A proline in one of the target's helices is the landmark of this site on a GCN5-related N-acetyltransferase. Helices 2 and 3 of an 82-residue minibinder both lie against it. All structures and binding outcomes described here are computational predictions rather than measurements.

Target sequence: MDESVVVRRGAAADAEAIRALVEAAYTKWIPVIGRLPIPMQADYAQALRDHRFDLLRTGPDLAGLIETRAEADHLLVVNVAVHPAFQGRGFGSRLMGRADAVAAEAGLARLRLYTNKKYTANLRLYGALGYRVEREELYDGPGRTRDDDVTVHMVKDLV

Starting binder: SIEEVLNFSEEELEQIFEQLAKLPSEEEGMEELMYTLAQLTAYRAKRKGVDVEEAIELLLENRDDYIERFRRFLKAKKEAER

Predicted complex (target, then binder):
Amino acid sequence: MDESVVVRRGAAADAEAIRALVEAAYTKWIPVIGRLPIPMQADYAQALRDHRFDLLRTGPDLAGLIETRAEADHLLVVNVAVHPAFQGRGFGSRLMGRADAVAAEAGLARLRLYTNKKYTANLRLYGALGYRVEREELYDGPGRTRDDDVTVHMVKDLV
Amino acid sequence: SIEEVLNFSEEELEQIFEQLAKLPSEEEGMEELMYTLAQLTAYRAKRKGVDVEEAIELLLENRDDYIERFRRFLKAKKEAER
């Protein structure tokens, strides 16, 4: 019997659990982009005050999260992370589906995100979910070590 | 503690090794491994209030162990290749 999978809104008390999940999920990208990924540098106590978090749990385990922020005409997906031990189970798609529901509930017909061009598995996931590339730009932020460090901005229109 | 900062799990090392195995040469992979672990060590040291320089020195003292673990990973991956 599979454990119950529940998605619930995160709260201030979840800050350290969220940080630990993000660290676990993003560590593999350090050698890929030659720097700490932006999500590893965030202050999650502050982020929980400013952004919405939805947490996916399987039994007692925090297996994934999606972080969103409503903008004037779209929902921004700030971050989506699935703990490595729980990857390959469709949890990323399920969390992105939760973001669609959040956008719809807010009366927003559009979602946006940005990601590193080298996160190819993530780009494939987003493409399969109906996101398309809107624009690309060089990353010009803290820790940049490579000339091919590109941020990809993607957009999805809800039907 | 400084020992906790350097206690990389087998799971996270394997994920790092998987990315490094895609590089053209073993030597490039070894260099990138140590750079990656240094960045992760510095990140964790700052969070735990451990001296960053001291943590990096200890990491580098154990360089050969991390390199050997990477080599074993590459050998196992090559033997599993279809």
């Amino acid at each position: 019997m599979d454990e119950s999978v529940v998605v619930r809104r995160g709260a201030a008390a979840d800050a350290e659990a969220i940080r630990a999940l993000v660290e676990a999920a993003y560590t593999k990208w350090i050698p890929v982009i030659g720097r700490l990924p932006i999500p590893m540098q965030a202050d999650y106590a502050q982020a929980l005050r400013d952004h919405r978090f939805d947490l996916l749990r399987t039994g007692p385990d925090l297996a994934g999260l999606i972080e969103t922020r409503a903008e004037a005409d779209h929902l921004l997906v700030v971050n989506v992370a699935v703990h490595p031990a729980f990857q390959g189970r469709g949890f990323g798609s399920r969390l992105m589906g939760r973001a669609d529901a959040v956008a719809a509930e807010a009366g927003l017909a559009r979602l946006r995100l940005y990601t590193n061009k080298k996160y190819t598995a993530n780009l494939r996931l987003y493409g399969a979910l109906g996101y398309r590339v809107e624009r690309e730009e060089l990353y010009d932020g803290p820790g940049r070590t490579r000339d091919d460090d590109v941020t990809v901005h993607m957009v999805k229109d809800l039907v | 503690s400084i020992e906790e900062v350097l206690n990389f799990s087998e799971e996270e090392l394997e994920q790092i090794f998987e990315q490094l195995a895609k590089l053209p040469s073993e030597e490039e992979g070894m260099e990138e491994l140590m750079y990656t672990l240094a960045q992760l060590t510095a990140y964790r040291a700052k969070r735990k209030g451990v001296d960053v320089e001291e943590a990096i020195e200890l990491l580098l003292e154990n360089r050969d162990d991390y390199i050997e673990r990477f080599r074993r990973f590459l050998k196992a991956k090559k033997e599993a290749e279809r």

The proline, target Pro31, meets binder Gln19, Leu20, Glu32 and Thr36. Further along helix 3, binder Tyr43 covers target Leu36 and Met40, and binder Arg44 pairs with target Glu23. Each variant is built on and compared with the template, the best design so far.

## Variant 1

Scoring of Glu11Val/Gln19Ile places its predicted binding below the template's. Binder position 11 makes no lasting contact in either form. Ile19 still meets target Lys28, Pro31 and Val32, but binder Gln15 and Ile16 leave target Pro84 and Thr27, respectively, suggesting that helix 2 sits less well.

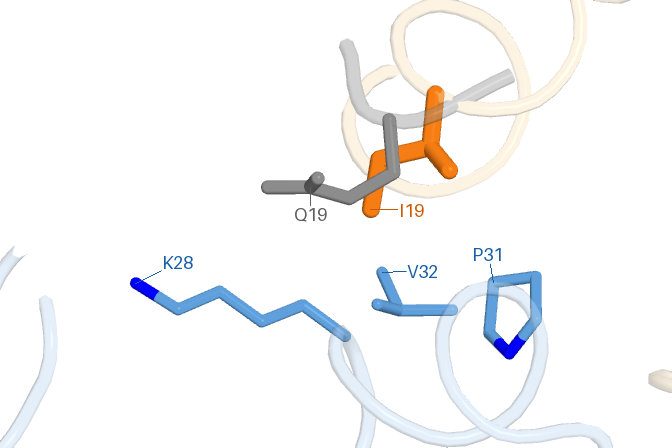
Gln19Ile beside target Lys28, Pro31 and Val32, with the old side chain gray, the new one orange and target residues blue. In every panel, a dashed line is a polar contact in that particular model; the text counts only contacts that most of the models share.

## Variant 2

The modeled complex suggests that Leu20Gln/Glu32Gln greatly loosens binding. Gln20 trades nonpolar packing on target Pro31 for hydrogen bonds, and Gln32 does likewise with the salt bridge to target Arg146. Despite new contacts elsewhere, helix 2 loses touch points on target Thr27, Lys28 and Pro84. Polar groups must shed water to pair, so the added bonds may not repay the lost packing.

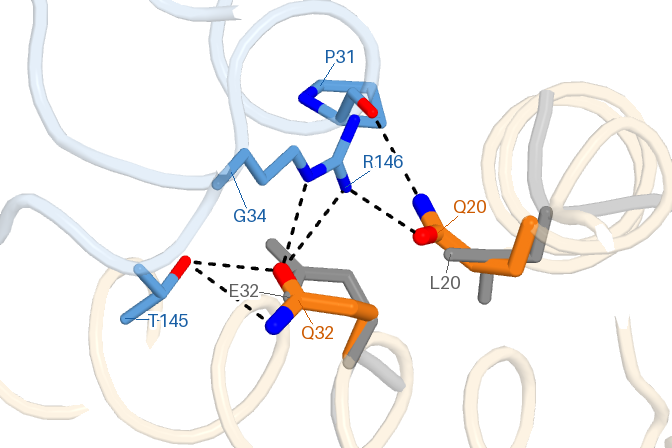
Leu20Gln/Glu32Gln near target Pro31, Thr145 and Arg146, with the old binder superposed on the new pose.

## Variant 3

In this binder, Gln19Asp/Arg47Glu is predicted to impair binding severely. No reliable bound arrangement emerges. In the template, Gln19 rests against target Lys28, Pro31 and Val32, while Arg47 pairs with target Glu16. Shortening the first and reversing the charge of the second could both contribute.

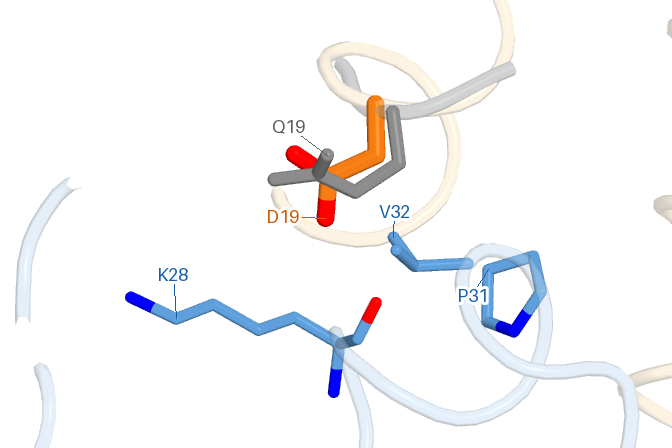
Gln19Asp, superposed on the template's pose, beside target Lys28, Pro31 and Val32.

## Variant 4

The Ile16Ala/Leu40Ile variant loses predicted affinity. Binder position 16 shifts from target Thr27 to Pro31, and Ile40 packs against that threonine, which Leu40 only grazed. Contacts with target Lys28, Gly34 and Pro84 are lost elsewhere, so the reshaped surface seems to fit less well.

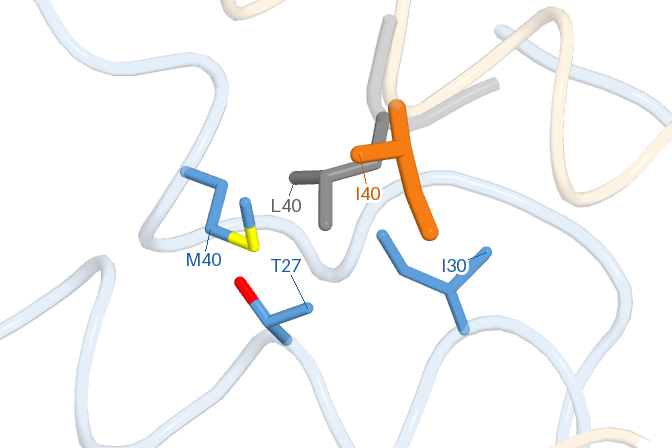
Leu40Ile with target Thr27, Ile30 and Met40.

## Variant 5

According to the model, Glu32Leu/Thr36Leu likely diminishes binding sharply. The replacements remove the charge that paired with target Arg146 and alter the side chain facing target Ile30 and Pro31. The binder cannot be placed with confidence, leaving the cause unresolved.

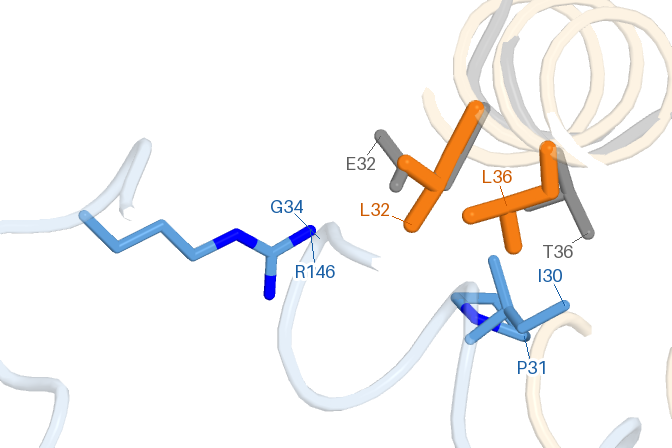
Glu32Leu/Thr36Leu, superposed on the template's pose, near target Ile30, Pro31 and Arg146.

## Variant 6

Gln15Asp/Gln19Asn ranks below the template in predicted binding. Position 15 moves from target Pro84 to Lys28. Asn19 hydrogen-bonds to the backbone of that lysine and still touches target Val32, but no longer Pro31. Asparagine, one carbon shorter than glutamine, may be unable to span this patch.

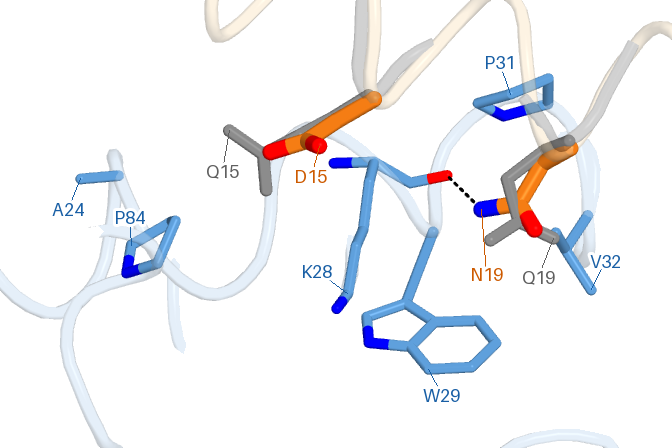
Gln15Asp/Gln19Asn among target Lys28, Pro31, Val32 and Pro84.

## Variant 7

The modeled complex suggests that Ile16Phe/Thr36Met leaves binding about the same. Phe16 moves from target Thr27 to Ile30 and Pro31, and binder Met36 extends its reach to target Gly34. Binder Gln15, Gln19 and Leu20 each lose packing, so gains and losses may cancel. The starting design remains the template.

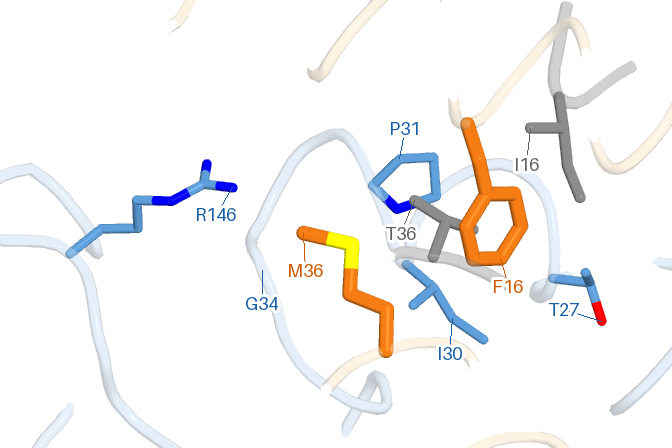
Ile16Phe/Thr36Met near target Thr27, Ile30, Pro31 and Gly34.

## Variant 8

Introducing Gln19Asn/Leu40Gln is expected to impair binding greatly. Without a trustworthy pose, only the old contacts offer clues. The shorter Asn19 may cover less of the surface around target Pro31, while Gln40 would bring a polar amide near nonpolar target Ile30 and Met40.

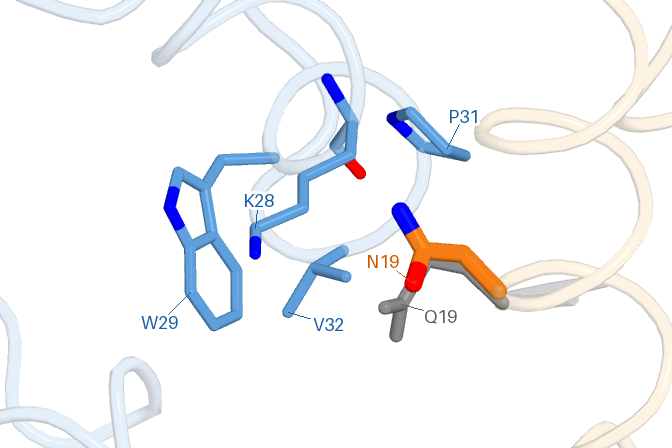
Gln19Asn, superposed on the template's pose, with target Lys28, Trp29, Pro31 and Val32.

## Variant 9

The Gln19Glu/Leu40Phe variant suffers a large loss of computed affinity. Glu19 retains the glutamine's partners, and Phe40 presses on target Glu23, Thr27, Ile30 and Met40, where leucine hardly reached. These contacts do not explain the loss, although a partly buried charge or a crowded ring might.

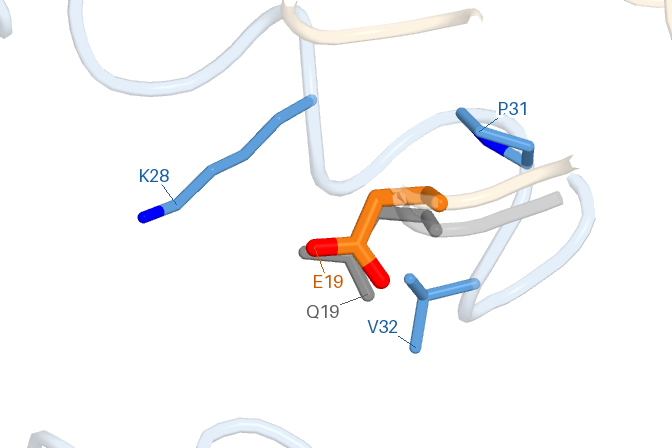
Gln19Glu against target Lys28, Pro31 and Val32.

## Variant 10

The model indicates that Ile16Ala/Leu40His likely weakens binding by a wide margin. No dependable complex is obtained. Alanine removes most of the side chain that met target Thr27, and the polar histidine ring may be ill suited to target Ile30 and Met40.

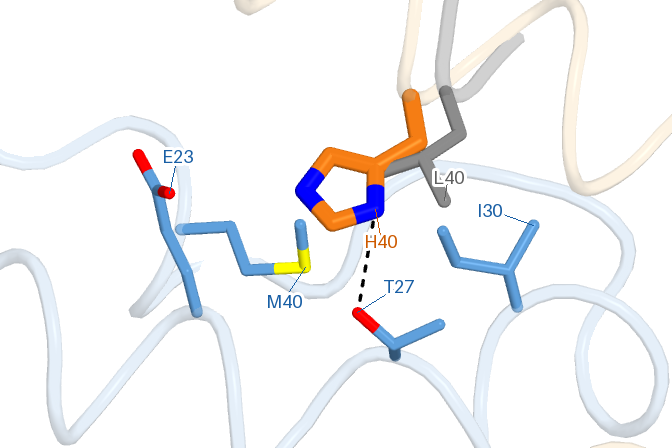
Leu40His with target Glu23, Thr27, Ile30 and Met40.

## Variant 11

Scoring of Thr36Ser/Gln39Leu places its predicted binding above the template's. Ser36 stays on target Pro31 but releases Ile30. Leu39 gives up a hydrogen bond to the backbone of target Gly34 and packs against target Ile30 and Arg35. Nonpolar packing may be worth more here than that bond, though neither replacement is tested alone. Both are carried forward.

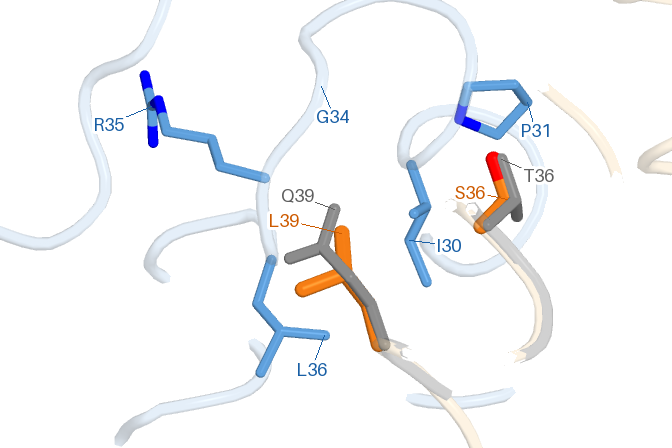
Thr36Ser/Gln39Leu beside target Ile30, Pro31, Gly34 and Arg35.

## Variant 12

The modeled complex suggests that Glu12Gln/Tyr43Met tightens binding relative to the new template. Binder Glu12 lay near the like charge of target Glu23, whereas neutral Gln12 hydrogen-bonds to that residue and to target Thr27. Met43 loses the tyrosine's hydrogen bond to target Arg19 but preserves packing against target Glu23, Leu36 and Met40. Relieved repulsion and methionine's flexible fit could each help. Both replacements join the template.

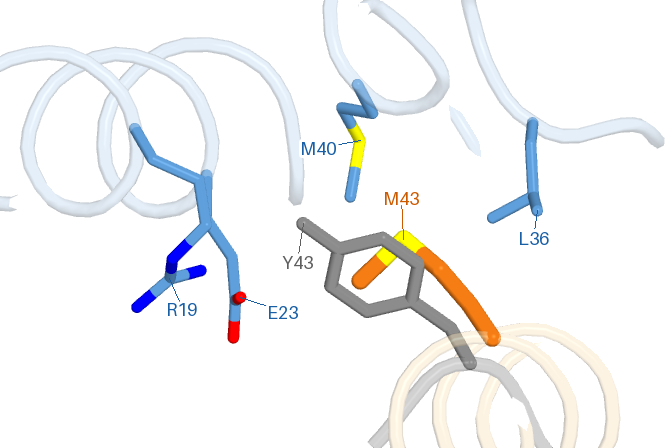
Tyr43Met among target Arg19, Glu23, Leu36 and Met40.

## Variant 13

When introduced into this template, Glu32Gln/Arg44Gln is predicted to impair binding. Gln32 reduces the salt bridge with target Arg146 to a hydrogen bond. Gln44 scarcely reaches target Glu23, the arginine's salt-bridge partner, and binder Gln12 loses its bond to target Thr27. Weaker charge pairing is a plausible cause.

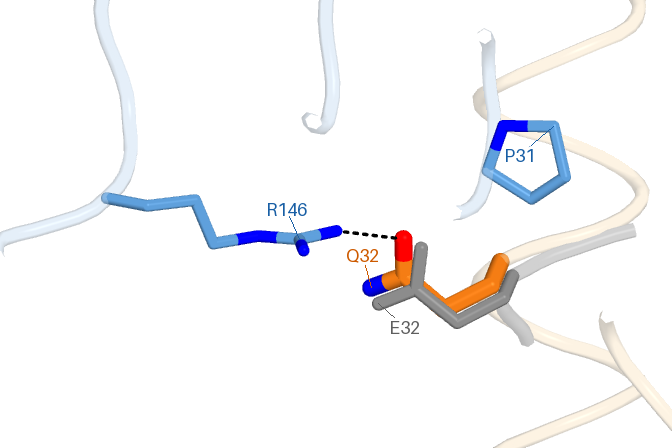
Glu32Gln with target Pro31 and Arg146.

## Variant 14

The Asn7Asp/Asn62Lys variant roughly keeps its predicted affinity. Binder positions 7, in a loop, and 62, in helix 4, have no persistent target contact before or after, which probably explains the indifference. Neither replacement is retained.

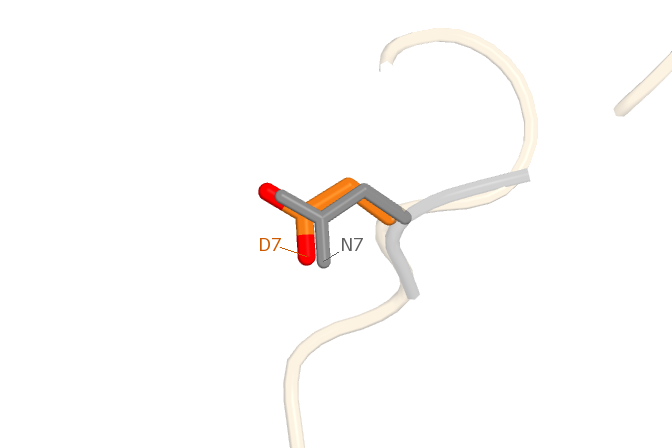
Asn7Asp, with no target residue near enough to draw.

## Variant 15

By the model's account, Val5Ala/Glu32Thr likely has little effect on binding. Position 5, in binder helix 1, does not engage the target. Thr32 forfeits the salt bridge to target Arg146 and touches target Pro31, which binder Leu20 leaves. That bridge thus appears replaceable, hinting that Arg44Gln was the costlier part of variant 13. The template is unchanged.

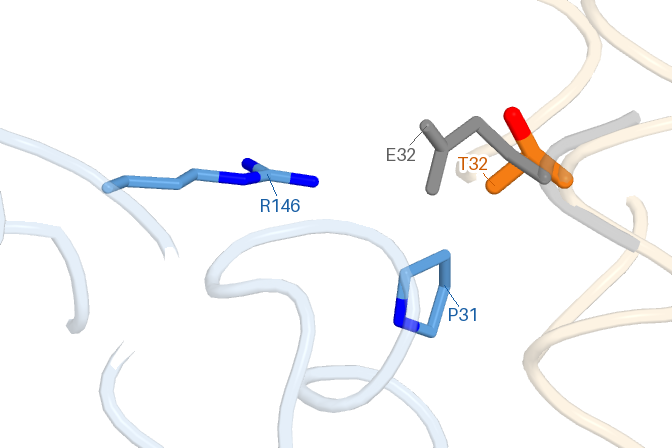
Glu32Thr beside target Pro31 and Arg146.

## Final design and target preferences

The best design overall is variant 12, which carries Glu12Gln/Thr36Ser/Gln39Leu/Tyr43Met. Its interface is confidently modeled, and it is predicted to bind better than the starting design.

Final sequence: SIEEVLNFSEEQLEQIFEQLAKLPSEEEGMEELMYSLALLTAMRAKRKGVDVEEAIELLLENRDDYIERFRRFLKAKKEAER

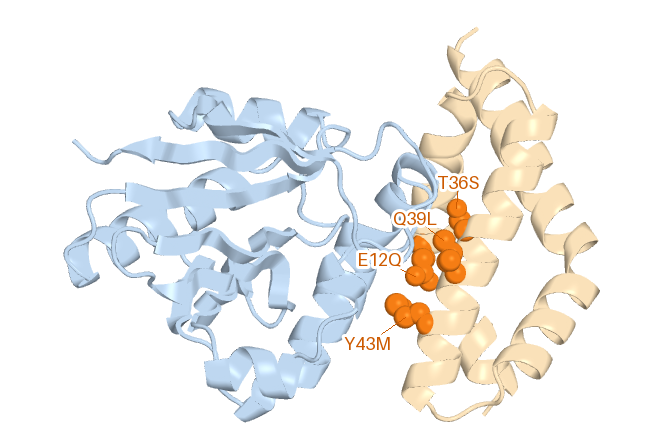
The final complex, with the target pale blue, the binder pale orange and side chains that differ from the start as orange spheres.

On binder helix 2, the predictions favor a neutral hydrogen-bonding residue at position 12, facing target Glu23 and Thr27, with nonpolar Ile16 and Leu20 against target Thr27 and Pro31. They also favor Gln19 across target Lys28, Pro31 and Val32.

On binder helix 3, they favor small Ser36 together with nonpolar Leu39, Leu40 and Met43, covering target Ile30, Arg35, Leu36 and Met40. Binder Arg44 and Arg47 supply positive charge opposite target Glu23, while position 32 accepts glutamate or threonine.

The predictions argue against acidic side chains near target Glu23, a polar residue at binder position 20, and disturbing binder Gln19 or Leu40. Every variant altering either of those last two fares worse, although replacements always come in pairs, so individual contributions remain inferences.